An asparagine on one helix of this TIGR02301 family protein meets the starting antibody Fv from two sides, hydrogen-bonding to a loop's backbone while an aromatic ring rests against it.

Target: MKAAWHHRIRTTVRLVTVLATVWCLPSGARAVDPLYQPQMERLAEIMGSLYFLEPLCKAGGADWRAQMEALIAADEPDEDRRQRLAGAFNSGYTSFARLYEVCTDSASEALTRLLAEAEKTARDIHSRYAE

Starting Fv: VH: EVKLLESGGGLVKPGGSLKLSCTASGITLSDYYMSWVRQIPEKRLEWVASILGDGSTYYPDSVAGRFTISRDNVRNILYLQMSSLRSEDTALYYCARGPNLKYWGQGTLVTVSS VL: DIVMTQAAFSNPVTLGTSASISCRSTKSILGNIPGLFLYWYLQKPGQSPQLLIYQNSNRASGVPNRFSSSGSGTDFTLRISRVEAEDVGVYYCAQRTPTSATFGGGTKLEIK

Predicted starting complex, target first:
């Protein structure tokens, strides 16, 4: 196991932990979007990009598709919100799958930056809406 | 141009085993998402195995436990090991490259018959 | 289990006119499930399959813009405007994730 593998495992665990904390917030059944919906869509988009990039770069890590399904299940969105979250995930996947067939230096750099942005986005959601 | 070449097909009795190979010129197969897809004589396409860049492997239920996708990174060869073959495994077997299955070989015919 | 259903034959078409090839899935695809996408492949006579449309609506490199894919939920259509003789073959829809694929039975496009 490489040091990079160890770092990605810790990042994955931290993302899941922060997301679970956000999901414990009592949001209730509403027809209107939660205030965190745009940030959640960005997080979904990043998770879709990671779903493509991690196997490409032999990085190992989380099953980001399974993590996205778990996020959706815990958030219990209405059908419109669910489709937007799933659509964001798929858009994130496609944006990288169109550009890369092998792990170039730029793909590896994007992977590193997206892991960091995912962590920040999840933390921002928690800090704004967990209180 | 990327060319994928399958080999190792032939006539096999039910219950038998066969190992297919796929080679490629000009690329390192271990860097790529690779798959095996078969075409049944009725023109149906059926995915049967994938191996990802990280080495993880995936199969449909129809072949799980009987087929194994692997690669030899030293010799640059992709394999499909088939065992416990059945008449319904009779097909033209393609190797294909990429997560979108963009590049396909010409196929190698496997016939399972008494 | 996901099933992709296609009619075995299209109505024969006159060169230069439009054709549509339908595909139906037992599970909703477009925008509804993370990592699940619609694909279209063409197999010309005597050839291996070739990719036409990937990840719902993206044309593969070298595929003319007269090919397009549309649909929602469980119903999908590949539209071919200005059909050419080179378009003859069997068209397959597929539902795919990076770790799986399920193909339709194929629809043969015939020219009058």

Every structure here, and every verdict on binding, comes from computation rather than experiment. Numbering runs sequentially along each chain, not by an antibody scheme. Each step edits the working design, the best one so far.

## Step 1: heavy-chain G53P

Problem: Heavy-chain G53, in CDR-H2, only grazes target P55, L56 and K58. What does proline do here?

Solution: Predicted affinity rises, and G53P is kept. The proline packs against all three residues, probably adding nonpolar contact while stiffening the loop.

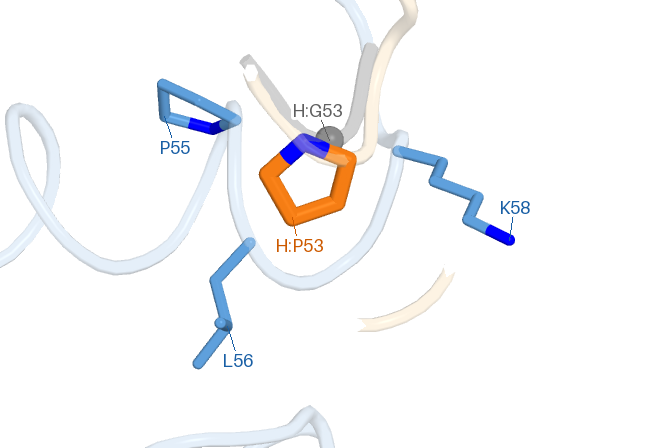
Heavy-chain G53P beside target P55, L56 and K58, with the old side chain gray, the new one orange and target residues blue. The close-ups each come from a single predicted structure, whose polar contacts are dashed; the text follows the consensus of the predictions, so the two can differ.

## Step 2: light-chain N32E

Problem: In CDR-L1, light-chain N32 lies against target A86 and G87, and its backbone hydrogen-bonds to R82. How does glutamate compare?

Solution: It is inferior by the score and is dropped. It forms a salt bridge with target R82 and a hydrogen bond with Q83, but repulsion from nearby E79 may outweigh both.

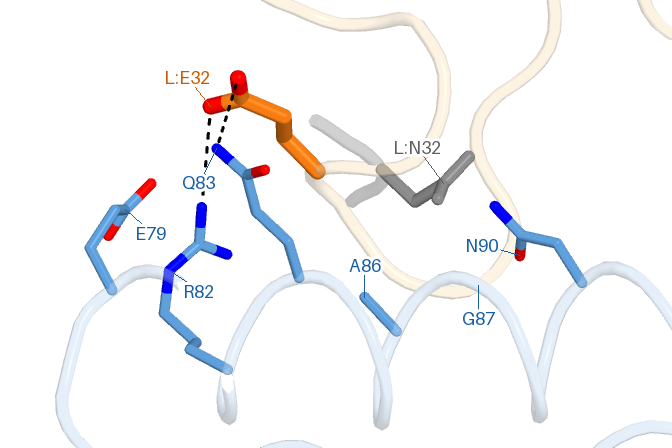
Light-chain N32E near target E79, R82 and Q83.

## Step 3: light-chain G35S

Problem: Light-chain G35, also in CDR-L1, hydrogen-bonds to target N90 through its backbone. What happens with serine?

Solution: Predicted affinity falls sharply, so glycine stays. The variant cannot be placed reliably on the target, leaving no contacts to interpret. The loop may need a backbone shape that favors glycine.

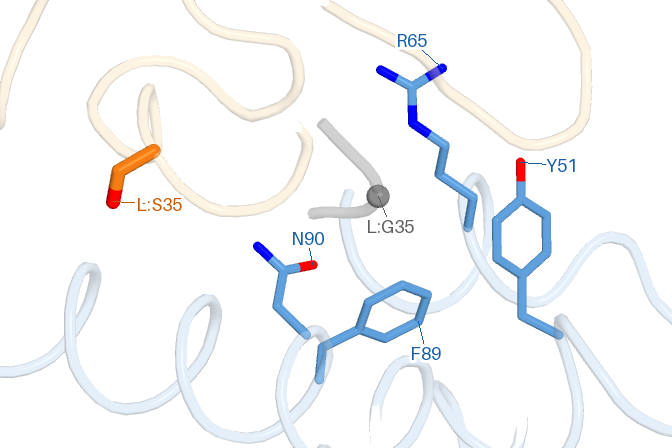
Light-chain G35S laid onto the earlier pose, near target Y51, R65, F89 and N90.

## Step 4: light-chain P98A

Problem: Light-chain P98, in CDR-L3, rests against target Y51 and Y93. How does alanine fare?

Solution: Alanine is superior by the score and joins the working design. It touches the same tyrosines, so the contacts do not explain the gain. Removing proline's constraint may let the loop settle.

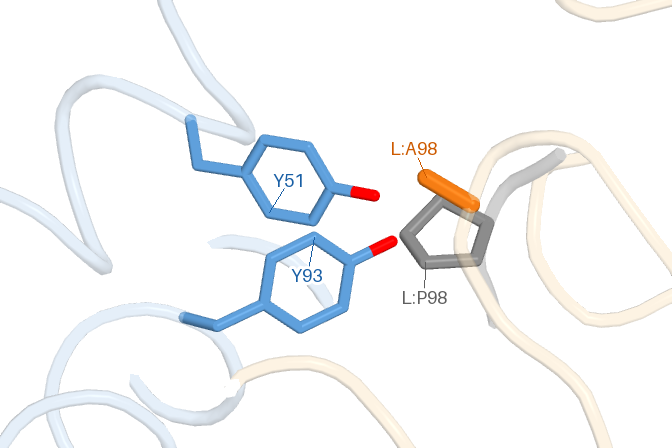
Light-chain P98A beside target Y51 and Y93.

## Step 5: light-chain G35D

Problem: Light-chain G35 offers target N90 only a backbone hydrogen bond. What does aspartate change?

Solution: Predicted affinity falls, and the edit is discarded. Aspartate keeps that bond, adds one to target Y51 and forms a salt bridge with R65, but heavy-chain P53 and light-chain N32 lose some packing. As with serine, a side chain here may strain the loop.

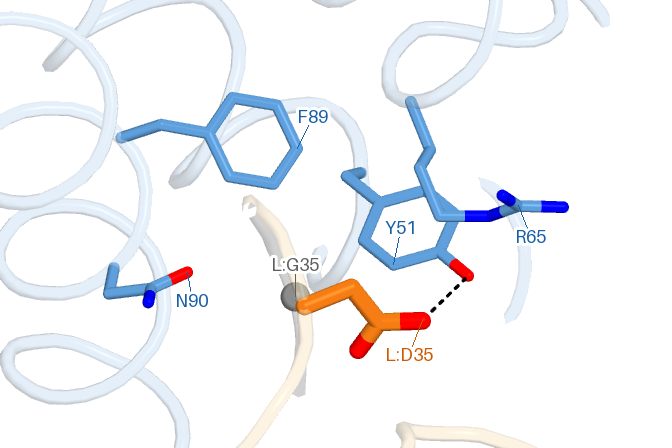
Light-chain G35D among target Y51, R65, F89 and N90.

## Step 6: heavy-chain D54N / light-chain I33D

Problem: Heavy-chain D54 packs against target P55, their backbones hydrogen-bonded, while the backbone of light-chain I33 bonds to target N90. What follows from D54N/I33D?

Solution: Predicted affinity holds about level, and neither edit is kept. Both bonds survive, and the asparagine also touches target K58. Backbone contacts plausibly depend little on these side chains.

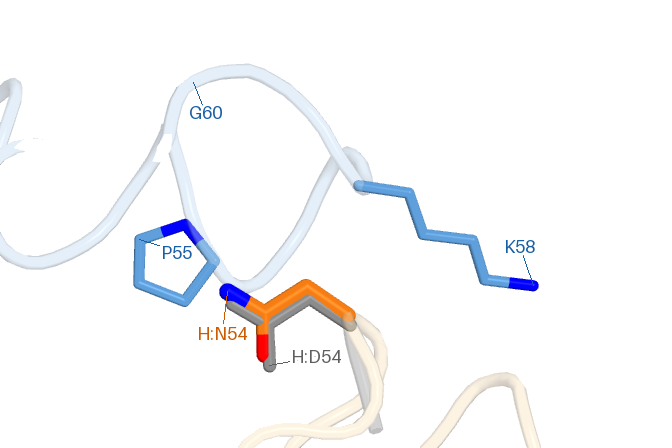
Heavy-chain D54N near target P55, K58 and G60.

## Step 7: heavy-chain Y33N

Problem: Heavy-chain Y33, in CDR-H1, brushes target F52, P55 and L56. How does the smaller asparagine do?

Solution: The variant is inferior by the score and is set aside. Asparagine makes no lasting contact, and heavy-chain P99 loses its packing against target F52. A short polar group probably suits this greasy patch poorly.

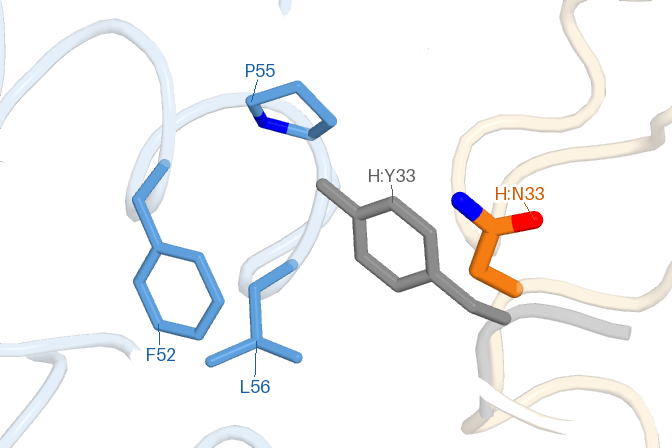
Heavy-chain Y33N facing target F52, P55 and L56.

## Step 8: heavy-chain P53F/G98E

Problem: Heavy-chain P53 sits against target P55, L56 and K58, and heavy-chain G98, in CDR-H3, skims target E101. What does P53F/G98E do?

Solution: Predicted affinity falls, leaving the working design unchanged. Phenylalanine keeps proline's partners, but heavy-chain L52 and D54 lose hold of target P55, and glutamate finds no stable partner. Crowding or charge repulsion could be responsible; the pair does not tell us which.

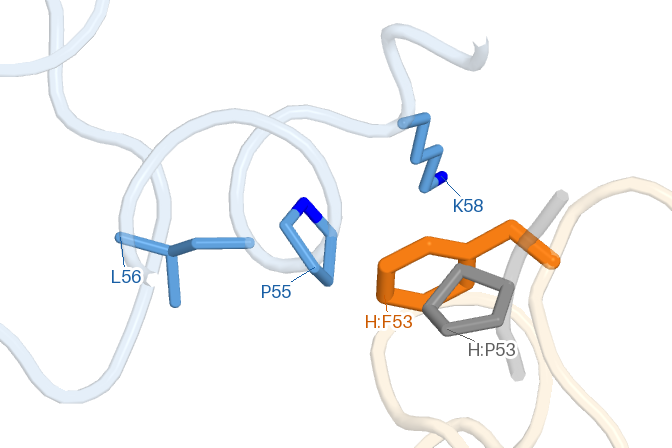
Heavy-chain P53F by target P55, L56 and K58, with the old binder laid onto the new pose.

## Step 9: light-chain F37Y

Problem: Light-chain F37, in CDR-L1, leans on target N90 and Y93. What difference does tyrosine's hydroxyl make?

Solution: The result is far inferior by the score, so phenylalanine remains. Tyrosine keeps the packing and hydrogen-bonds to the target backbone at N90, while light-chain N32 changes contacts. Accommodating the hydroxyl may shift the loop or bury a polar group at a cost.

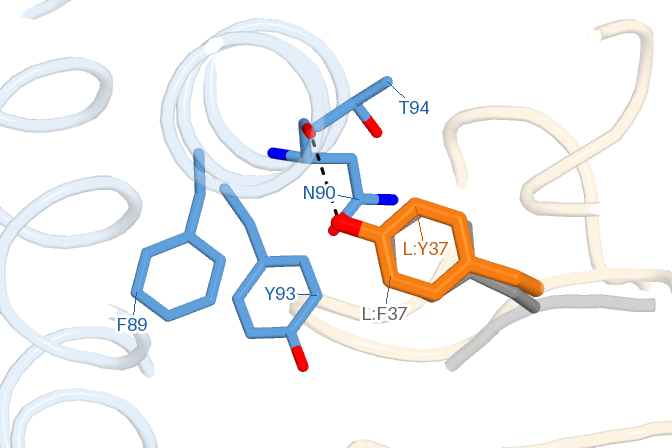
Light-chain F37Y beside target F89, N90, Y93 and T94.

## Step 10: light-chain P34T

Problem: Light-chain P34 nestles against target M68, A86 and F89, its backbone bonded to R65. How does threonine compare?

Solution: Predicted affinity falls steeply, and proline is retained. Threonine touches only target R65. Proline's ring likely both fills a nonpolar hollow and shapes CDR-L1.

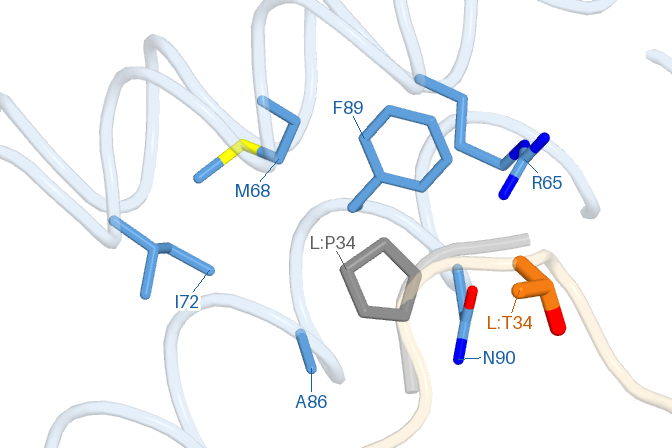
Light-chain P34T among target R65, M68, A86 and F89.

## Step 11: light-chain G31Q

Problem: Light-chain G31, in CDR-L1, scarcely reaches target Q83. What happens with glutamine?

Solution: The two are about equal by the score, and glycine stays. The new residue bonds to target R82 through its backbone, suggesting that its side chain adds little.

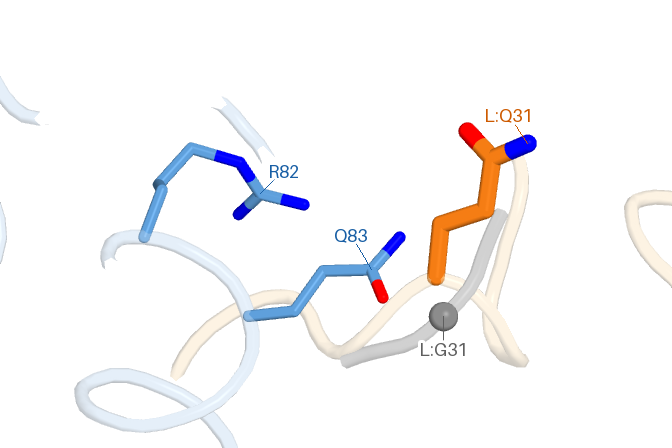
Light-chain G31Q near target R82 and Q83.

## Step 12: heavy-chain Y33F / light-chain A98L

Problem: Heavy-chain Y33 lightly touches target F52, P55 and L56, while light-chain A98 contacts target Y51 and Y93. What comes of Y33F/A98L?

Solution: Predicted affinity rises, and both edits carry forward. Phenylalanine packs against target F52 and L56. Leucine keeps both tyrosine contacts, reaches target F52 and bonds to Y51 through its own backbone. Fuller nonpolar coverage is the likely reason, though neither edit can be credited alone.

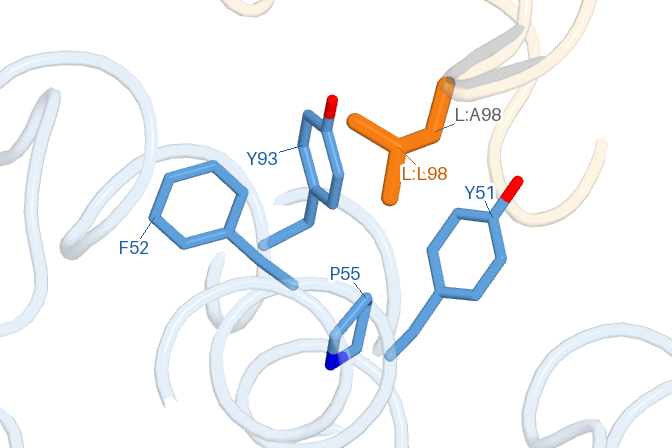
Light-chain A98L with target Y51, F52, P55 and Y93.

## Step 13: heavy-chain F33Y/G98N

Problem: Heavy-chain F33 lies against target F52 and L56, and heavy-chain G98 grazes target E101. How does F33Y/G98N fare?

Solution: The pair is inferior by the score and is dropped. Tyrosine hydrogen-bonds to the target backbone at F52 and L56, but asparagine holds no contact, and heavy-chain D31 loses its salt bridge with target K58. Either edit could be the cause.

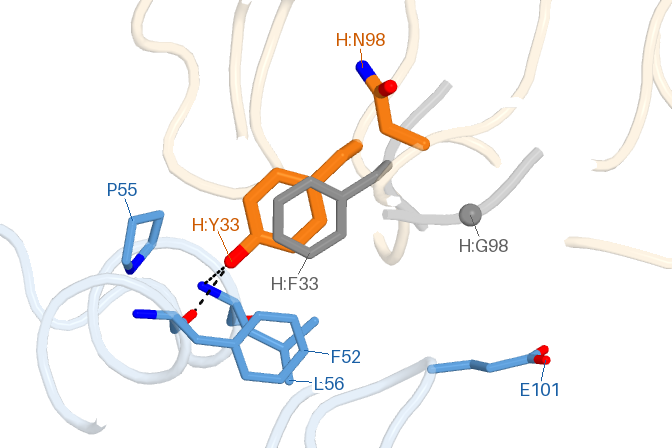
Heavy-chain F33Y/G98N with target F52, P55, L56 and E101.

## Step 14: heavy-chain P99A / light-chain I33S

Problem: Heavy-chain P99, in CDR-H3, rests on target F52, and light-chain I33 bonds through its backbone to target N90. What does P99A/I33S do?

Solution: Predicted affinity falls a long way, and neither edit is kept. The Fv is modelled in a different pose, with alanine at target Y129 and A130 and serine bonded to Q67. The pair may destabilize the original fit.

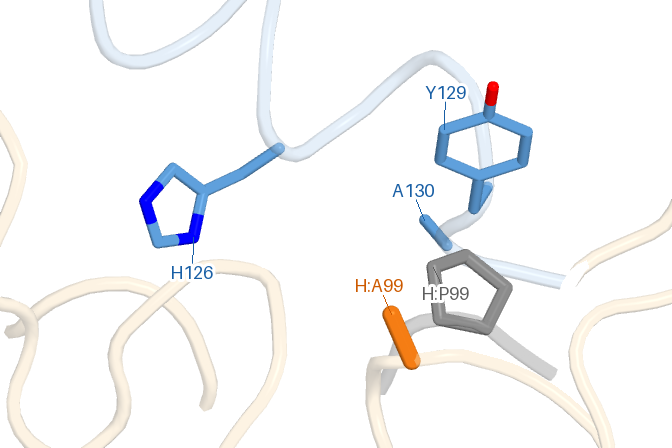
Heavy-chain P99A near target H126, Y129 and A130, with the old binder laid onto the new pose.

## The resulting design

The best design comes from step 12 and is far superior to the start by the score, with a confidently predicted interface. It carries heavy-chain Y33F/G53P and light-chain P98L.

Final Fv: VH: EVKLLESGGGLVKPGGSLKLSCTASGITLSDYFMSWVRQIPEKRLEWVASILPDGSTYYPDSVAGRFTISRDNVRNILYLQMSSLRSEDTALYYCARGPNLKYWGQGTLVTVSS VL: DIVMTQAAFSNPVTLGTSASISCRSTKSILGNIPGLFLYWYLQKPGQSPQLLIYQNSNRASGVPNRFSSSGSGTDFTLRISRVEAEDVGVYYCAQRTLTSATFGGGTKLEIK

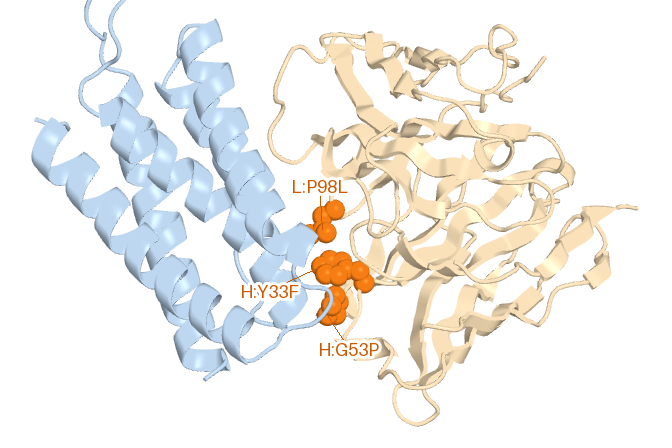
The final complex, with the target pale blue, the binder pale orange and side chains that differ from the start as orange spheres.

The predictions favor nonpolar cover over target Y51, F52, P55 and L56: proline at heavy-chain 53, and phenylalanine at heavy-chain 33 together with leucine at light-chain 98. Heavy-chain P99 shares this patch, while heavy-chain D31 and R97 supply salt bridges to target K58 and E101.

Around target N90, they favor keeping light-chain P34 for its ring, G35 for its lack of a side chain and F37 as an aromatic without a hydroxyl. They disfavor an acid at light-chain 32 and a short polar residue at heavy-chain 33. Replacing heavy-chain G98 is suspect, though tested only in pairs. Above all, the predictions advise against trading snug packing for an extra hydrogen bond or salt bridge.